# Fitting an antibody to the surface of CyaY

How does an antibody grip a surface where aromatic rings and exposed backbone lie among long, charged side chains? It has to cover the greasy parts without leaving polar groups cut off from both water and a partner. That is the problem at this site on CyaY, an iron-sulfur cluster assembly protein from Alteromonadales.

Target sequence: MALDHSQYHQLADAVLDHITATIDDADLDLDYEQAGNVLELECADDSQIIINKQEAMNQIWVATKFGGFHFSYEEGEWKDDRSGVELYGFLAEAITKQGGEVIRF

Starting antibody Fv: VH: QVQLVQSGAEVKKPGSSVKVSCKASGGSLNDYIIHWVRQAPGQGLEWMGGIIYIPLYIDYNQRFKGRVTITADESTSTAYMELSSLRSEDTAVYYCARELVSGKPEDYSFYWGQGTLVTVSS VL: DIVMTQTPLSLSVTPGQPASISCRSSQSLLFPGLYIQLHWYLQKPGQSPQLLIYFASNRASGVPDRFSGSGSGTDFTLKISRVEAEDVGVYYCMQVLDYPYTFGQGTKLEIK

Predicted structure:
Amino acid sequence: MALDHSQYHQLADAVLDHITATIDDADLDLDYEQAGNVLELECADDSQIIINKQEAMNQIWVATKFGGFHFSYEEGEWKDDRSGVELYGFLAEAITKQGGEVIRF
Amino acid sequence: QVQLVQSGAEVKKPGSSVKVSCKASGGSLNDYIIHWVRQAPGQGLEWMGGIIYIPLYIDYNQRFKGRVTITADESTSTAYMELSSLRSEDTAVYYCARELVSGKPEDYSFYWGQGTLVTVSS
Amino acid sequence: DIVMTQTPLSLSVTPGQPASISCRSSQSLLFPGLYIQLHWYLQKPGQSPQLLIYFASNRASGVPDRFSGSGSGTDFTLKISRVEAEDVGVYYCMQVLDYPYTFGQGTKLEIK
Repeated sequence: MALDHSQYHQLADAVLDHITATIDDADLDLDYEQAGNVLELECADDSQIIINKQEAMNQIWVATKFGGFHFSYEEGEWKDDRSGVELYGFLAEAITKQGGEVIRF
Repeated sequence: QVQLVQSGAEVKKPGSSVKVSCKASGGSLNDYIIHWVRQAPGQGLEWMGGIIYIPLYIDYNQRFKGRVTITADESTSTAYMELSSLRSEDTAVYYCARELVSGKPEDYSFYWGQGTLVTVSS
Repeated sequence: DIVMTQTPLSLSVTPGQPASISCRSSQSLLFPGLYIQLHWYLQKPGQSPQLLIYFASNRASGVPDRFSGSGSGTDFTLKISRVEAEDVGVYYCMQVLDYPYTFGQGTKLEIK
């Protein structure tokens, strides 16, 4: 457990900010709403991807149409506890799978 | 070791509703996806829907046309599945199953409850 | 919905002989960076399904080494090198790539 409270929020907020900034710059059928620690993506097929800061665990939790994922910060990357998949690459693939839009974070 | 204990067998009339409970012991719902699967007599397995508790995400098999409602109560570590407008074809064993979001890779598959027989007859 | 097709639907095997069950998906069960999104379950008579093979090829705890799984993409196989009486039941493959999760129709294994 290397991250303190401030380090966690700095790193996790950077992730959410990067996701929203990338979506804002892209002209895609992909919307989002953010409220506090929760970022909700709405895909072209009206399905959702929900991204939640989970400070108690120093993680980012993601719910998709095909499962849940718990990402931990490891050596400069956020990786899923189950699969080890990197968060940004995973999210790009999930968005394409659910809504067909191609995006790169 | 998480155990899933389901509510007991029920006999219901057509047109009514049934609510089956699934209590998870030995863990927190925060780490689980709870799925509901049914099996009509002599038939195969049919996924009905699932719930990720945090962040909250619920999805349903559209074959049930909005008759299924899945909920959870964190304080009791219990998930529920309610099936409304029951028909005789809904006679089946209803299973809950859990999938862990973290932990060992084996735990990412379903661990099944004991099943709840629901009989729909006039 | 992803359609899962099992063959054969019924299998009668002499004890000690091998058995093979095929499962095919209507689309690839690969997602970049994730395990193969396919599990095998055995439902013994009167019991809940129980995990046999996870992520196409990994045996669950307590499962004898005579069981093996293989395949990728759309074509998967469950093999039993030497069938025993305790192996009777219905075998199901399940895809977990996309909701709704779907099962094959089942393969009933009986002892000849």

Every structure and outcome here is a prediction, with no experiment behind it. HC and LC mark the antibody's heavy and light chains, residues without a chain label belong to CyaY, and numbering is sequential along each chain. Each step is made from, and compared with, the best variant so far, called the working design.

## CDR-H2 and the target's sheet

Q: Step 1 is HC Y57F. The tyrosine lies against Q48, I50, A63, T64 and K65 and hydrogen-bonds to the K65 backbone. What happens without its hydroxyl?

A: The swap is predicted to impair binding severely, and no reliable complex emerges. The hydrogen bond may help position the loop in this particular design.

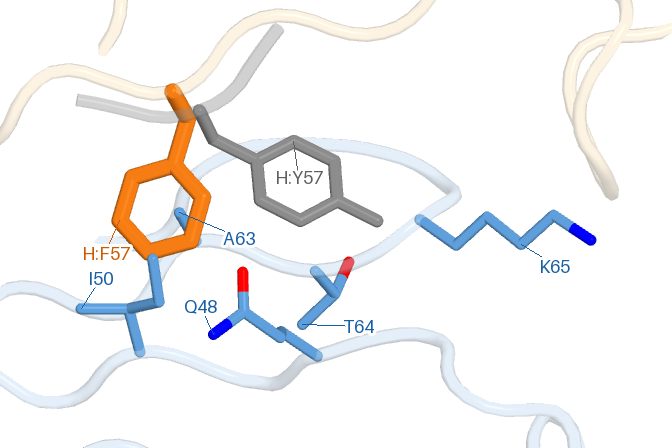
HC Y57F is overlaid on the earlier pose near Q48, I50 and K65, with the old side chain gray, the new one orange and target residues blue. In every panel, a dashed line is a polar contact in that particular model; only those that persist from model to model count as bonds in the text.

Q: Step 2 is HC Y57N. How does a small amide fare on the same patch?

A: The calculation strongly disfavors it and cannot place the antibody with confidence. Asparagine can form hydrogen bonds, but probably lacks the reach and breadth of a ring.

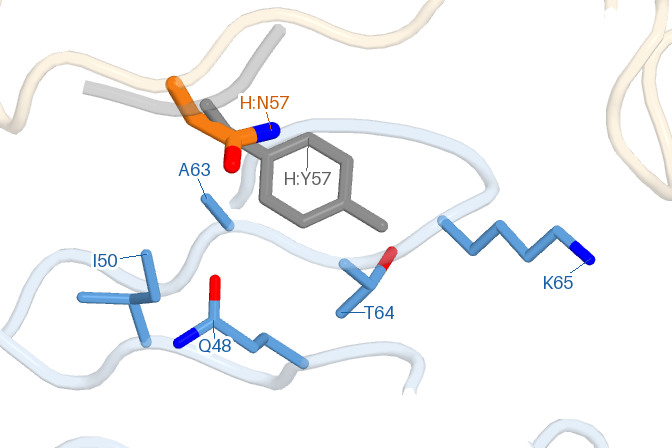
HC Y57N is overlaid on the earlier pose beside I50, A63 and K65.

Q: Step 3 pairs HC Y57N with LC L97V in CDR-L3, where the leucine touches the target's K97 and bonds to it through its backbone. What follows?

A: The pair is strongly disfavored, again without a dependable pose. HC Y57N does that alone, so the valine's effect is unknown.

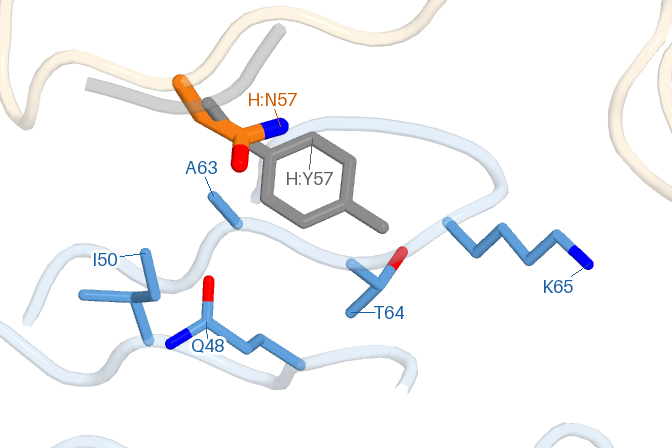
HC Y57N from this pair is superimposed on the earlier pose near Q48, T64 and K65.

## The light-chain loops

Q: Step 4 is LC G33I in CDR-L1. The glycine only grazes S83 and V85. What does a branched side chain do here?

A: It is predicted to impair binding. The isoleucine reaches F90, but LC L97 and LC D98 lose their packing and salt bridge, respectively, with K97. The added bulk may shift the neighboring loop.

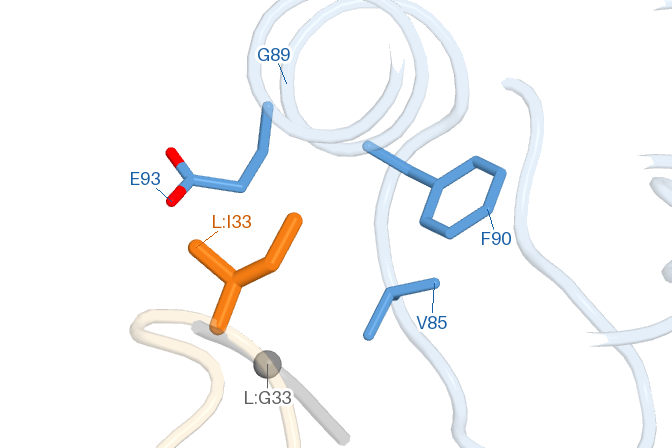
LC G33I is shown with V85, F90 and E93.

Q: Step 5 is LC Y99F in CDR-L3. The tyrosine rests against K65, and their backbones share a hydrogen bond. Does this hydroxyl matter?

A: Removing it is predicted to improve binding greatly, and LC Y99F joins the working design. Phenylalanine keeps both K65 interactions. Elsewhere, HC S102 gains hydrogen bonds to H70 and R82, while the HC Y57 hydrogen bond and the salt bridge from HC E99 to R82 disappear. Perhaps a less polar ring lets the interface settle differently, though the local contacts do not explain the gain.

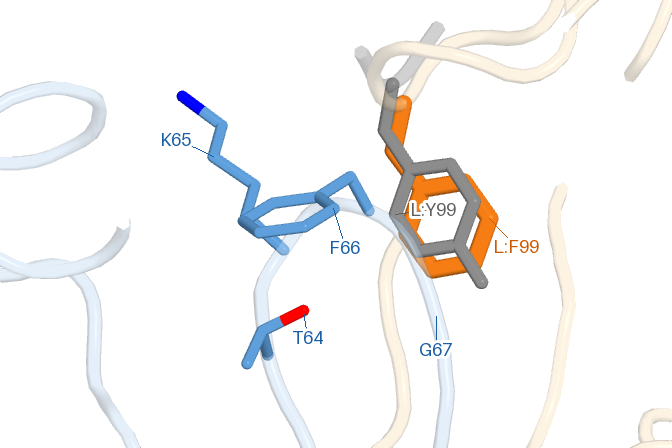
LC Y99F appears beside T64, K65, F66 and G67.

## CDR-H3 and its neighbors

Q: Step 6 combines HC S102T with LC G33Y. The CDR-H3 serine bonds to H70 and, through its backbone, to R82, while the glycine skims S83 and V85. How do larger residues fare?

A: Together they are strongly disfavored. The threonine bonds to D81 instead, the tyrosine hardly reaches V85, and HC V101 and HC G103 lose backbone bonds to R82. A disturbed CDR-H3 is plausible, but this step cannot divide the blame.

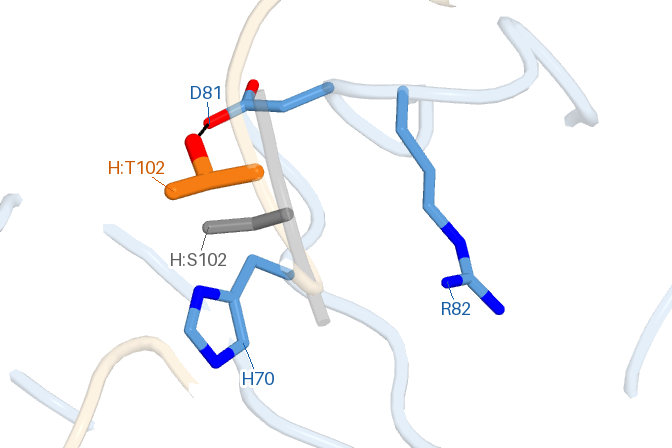
HC S102T is shown with H70, D81 and R82.

Q: Step 7 is HC V101I. The valine contacts G68 and H70, and its backbone bonds to R82. What does an extra carbon change?

A: Predicted binding is about the same, so valine stays. Isoleucine retains only the G68 contact, and the contacts do not reveal why that costs so little.

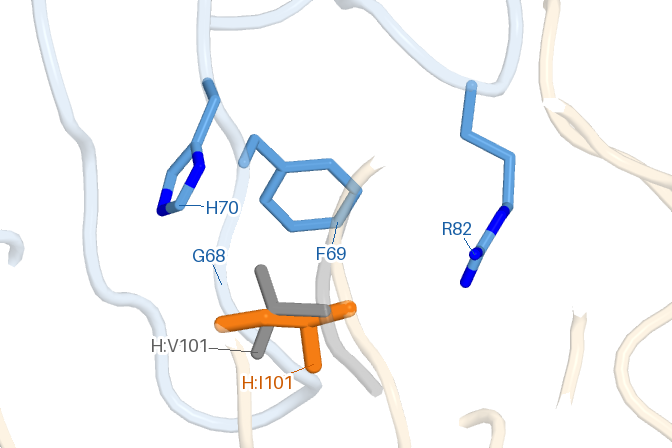
HC V101I appears with G68, F69, H70 and R82.

Q: Step 8 joins HC Y57N to HC S102L, replacing both the ring on the sheet and the serine that bonds to H70 and R82. What is the result?

A: The swaps are predicted to impair binding sharply, leaving no trustworthy pose. This echoes the earlier asparagine variants, so little can be concluded about leucine.

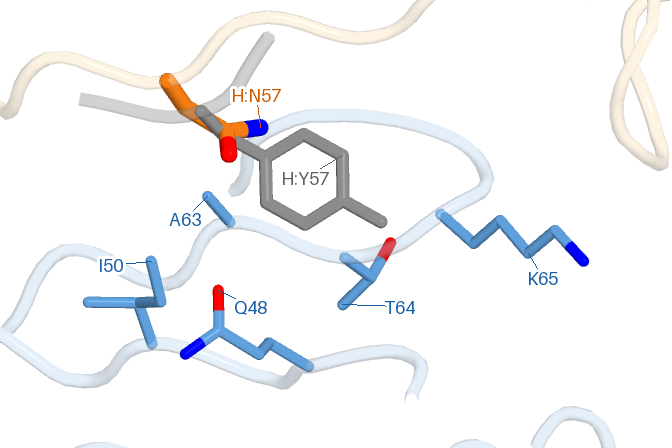
HC Y57N is laid onto the earlier pose beside Q48, I50 and A63.

Q: Step 9 combines HC Y57F with HC L100P. The tyrosine now covers its patch without a hydrogen bond, and the leucine's backbone bonds to R82. How does this pair compare?

A: It comes out roughly level and is not kept. Phenylalanine covers the same residues, while proline only brushes R82. Unlike in step 1, there is no hydroxyl bond to lose, which may explain the tolerance, although the proline could also contribute.

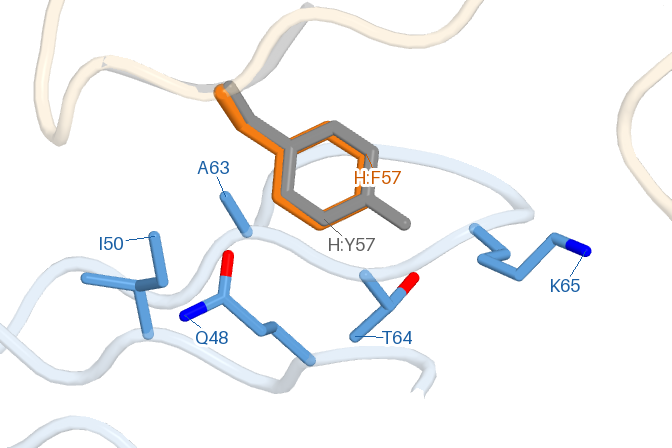
HC Y57F is shown against Q48, I50, A63, T64 and K65.

## Around R82, the helix and K65

Q: Step 10 is LC F55I in CDR-L2, whose ring leans on R82. What happens with an aliphatic replacement?

A: The calculation disfavors it. Isoleucine makes no lasting target contact, and R82 also loses its contact with LC Y35 and its bonds to the HC V101 and HC S102 backbones. The flat ring probably helps hold the arginine where those partners can reach it.

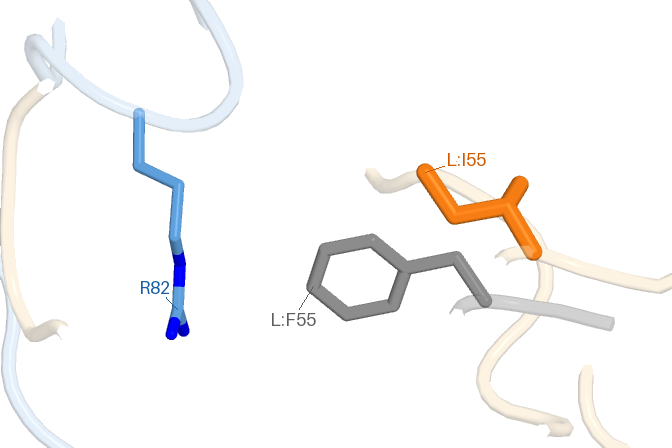
LC F55I is shown with R82.

Q: Step 11 brings LC F31K and LC L97Q. The phenylalanine meets F66 and the helix residues F90, E93, A94 and K97, and the leucine also touches K97. How do polar side chains fare?

A: They are heavily disfavored, and no convincing complex forms. Lysine could in principle pair with E93, but a charge is probably costly beside F66 and F90. Neither swap is tested alone.

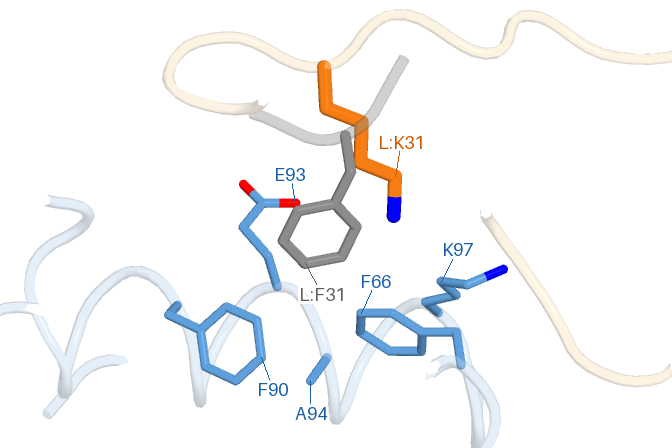
LC F31K is overlaid on the earlier pose among F66, F90, E93 and K97.

Q: Step 12 is HC S102T by itself. What does adding a methyl do to the serine's hold on H70 and R82?

A: It is predicted to impair binding. Threonine only skims H70, D81 and R82, and both LC Y35 and LC F55 lose contact with R82, suggesting that the branch fits awkwardly. The penalty is smaller than in step 6, so LC G33Y probably adds harm there.

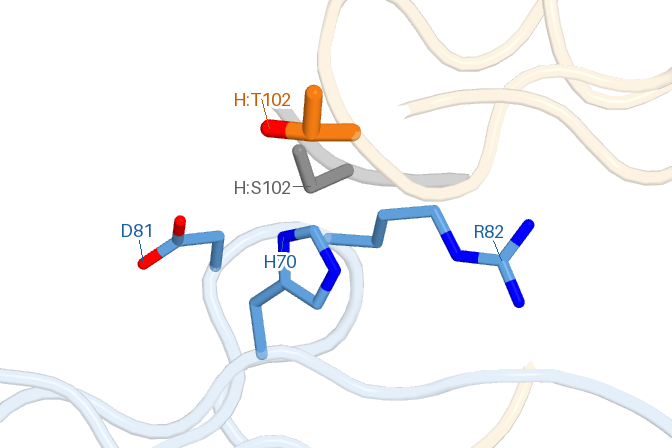
HC S102T alone appears beside H70, D81 and R82.

Q: Step 13 is LC F99I. The phenylalanine lies along K65 and shares a backbone hydrogen bond with it. Does side-chain shape matter?

A: The swap is strongly disfavored by the calculation, with no reliable pose. Tyrosine and phenylalanine both support a modelled complex, so this position seems to call for a flat ring.

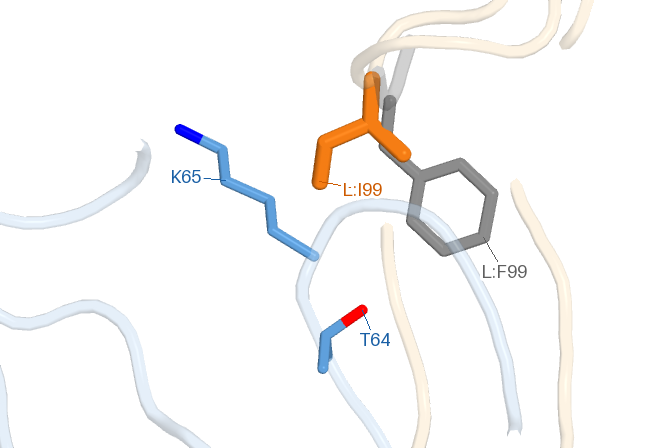
LC F99I is superimposed on the earlier pose next to T64 and K65.

Q: Step 14 pairs HC I54L with LC F31V. The CDR-H2 isoleucine touches W61, and the phenylalanine spans F66 and the helix. What happens when both replacements stay hydrophobic?

A: They are predicted to impair binding greatly, and the antibody's placement becomes uncertain. Valine may be too short to span that patch. A need for the ring would also fit step 11, though both steps include another swap.

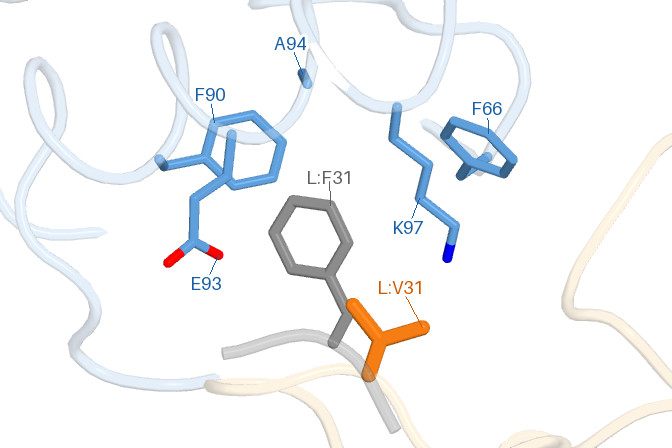
LC F31V is shown with F66, F90, E93, A94 and K97.

Q: Step 15 is HC S102R. The serine bonds to H70 and R82, with acidic D81 nearby. What does a positive charge do?

A: The calculation disfavors it. Arginine forms a salt bridge with D81, but the serine's bonds go, as does the HC V101 backbone bond to R82. The new charge pair apparently cannot replace the close fit of a small residue.

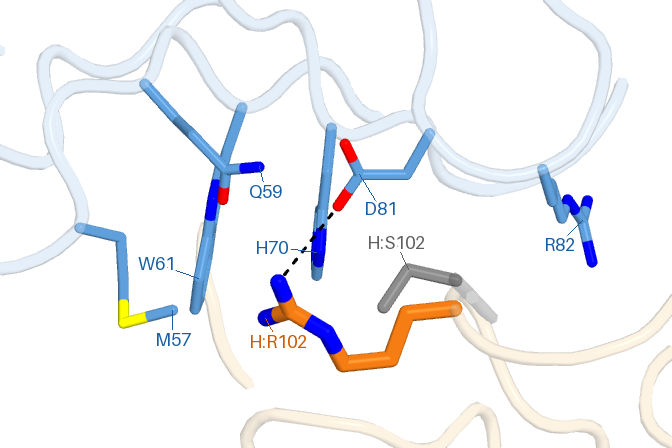
HC S102R appears with W61, H70, D81 and R82.

Q: Step 16 is LC G33S. How does a small polar residue compare with the glycine at the edge of S83 and V85?

A: It is predicted to impair binding severely. Serine touches V85 and bonds to E93, yet HC V101 and HC S102 lose their backbone bonds to R82. Since small and large replacements both fare poorly, the loop may depend on a backbone shape that glycine adopts most easily.

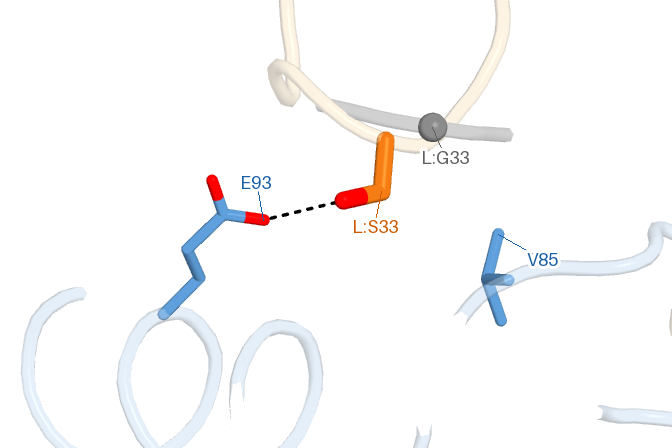
LC G33S is shown near V85 and E93.

## Acidic side chains in the CDR3 loops

Q: Step 17 combines HC P105D with LC D98E. The proline makes glancing contact with R82, and the aspartate forms a salt bridge with K97. What is their effect?

A: The pair is favored by the calculation, and both enter the working design. LC E98 lies against K65 and F66, with its salt bridge now going to K65, while HC D105 has no persistent target contact. HC Y57 regains its bond to the K65 backbone, although CDR-H3 gives up some bonds to H70 and R82. Glutamate's longer reach is a plausible cause, but neither swap is isolated.

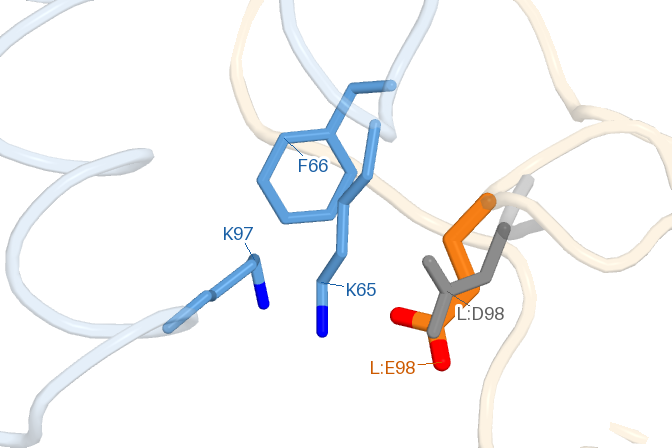
LC D98E appears with K65, F66 and K97.

Q: Step 18 pairs HC L100E with HC E106D. The leucine now scarcely meets R82, and the glutamate has no stable target partner. What changes?

A: Predicted binding is essentially unchanged, and neither swap is kept. The HC E100 and HC S102 backbones gain bonds to R82, while HC D106 still lacks steady contact. Extra hydrogen bonds alone appear to be a poor guide to the outcome.

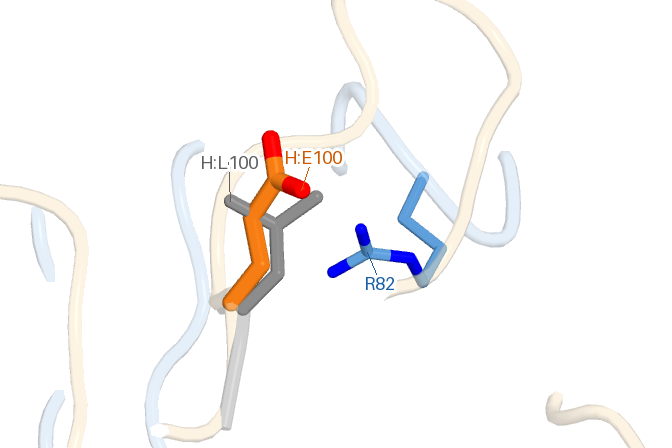
HC L100E is shown beside R82.

## The whole interface

The best design overall carries LC Y99F, LC D98E and HC P105D. Together they are predicted to improve binding greatly over the start, with a confidently modelled interface.

Its sequence: VH: QVQLVQSGAEVKKPGSSVKVSCKASGGSLNDYIIHWVRQAPGQGLEWMGGIIYIPLYIDYNQRFKGRVTITADESTSTAYMELSSLRSEDTAVYYCARELVSGKDEDYSFYWGQGTLVTVSS VL: DIVMTQTPLSLSVTPGQPASISCRSSQSLLFPGLYIQLHWYLQKPGQSPQLLIYFASNRASGVPDRFSGSGSGTDFTLKISRVEAEDVGVYYCMQVLEFPYTFGQGTKLEIK

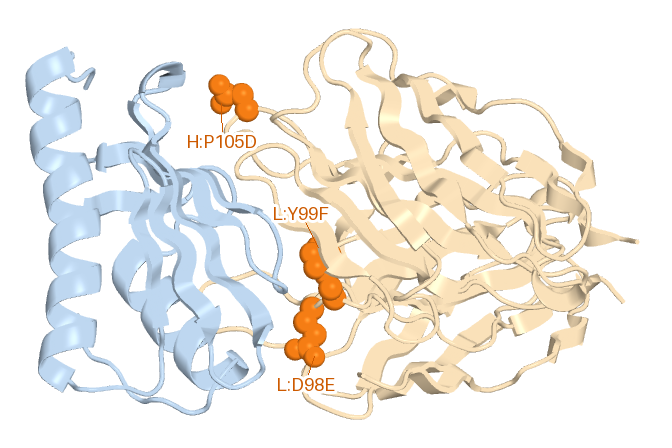
The final complex shows CyaY in pale blue and the antibody in pale orange, with side chains that differ from the start as orange spheres.

The predictions favor aromatic rings spread across this site: HC Y57 on the sheet, LC F31 between F66 and the helix, LC F55 near R82, and phenylalanine in preference to tyrosine at LC 99, against K65. HC I52, HC I54 and HC P55 add nonpolar cover around W61 and A63, while HC V101 meets G68, H70 and R82. A glutamate at LC 98 that reaches K65 is favored, at least alongside HC D105.

They also favor keeping glycine at LC 33 and serine at HC 102. The changes to avoid are trading those rings for polar or aliphatic side chains and enlarging those small residues, even when doing so offers a new hydrogen bond or salt bridge.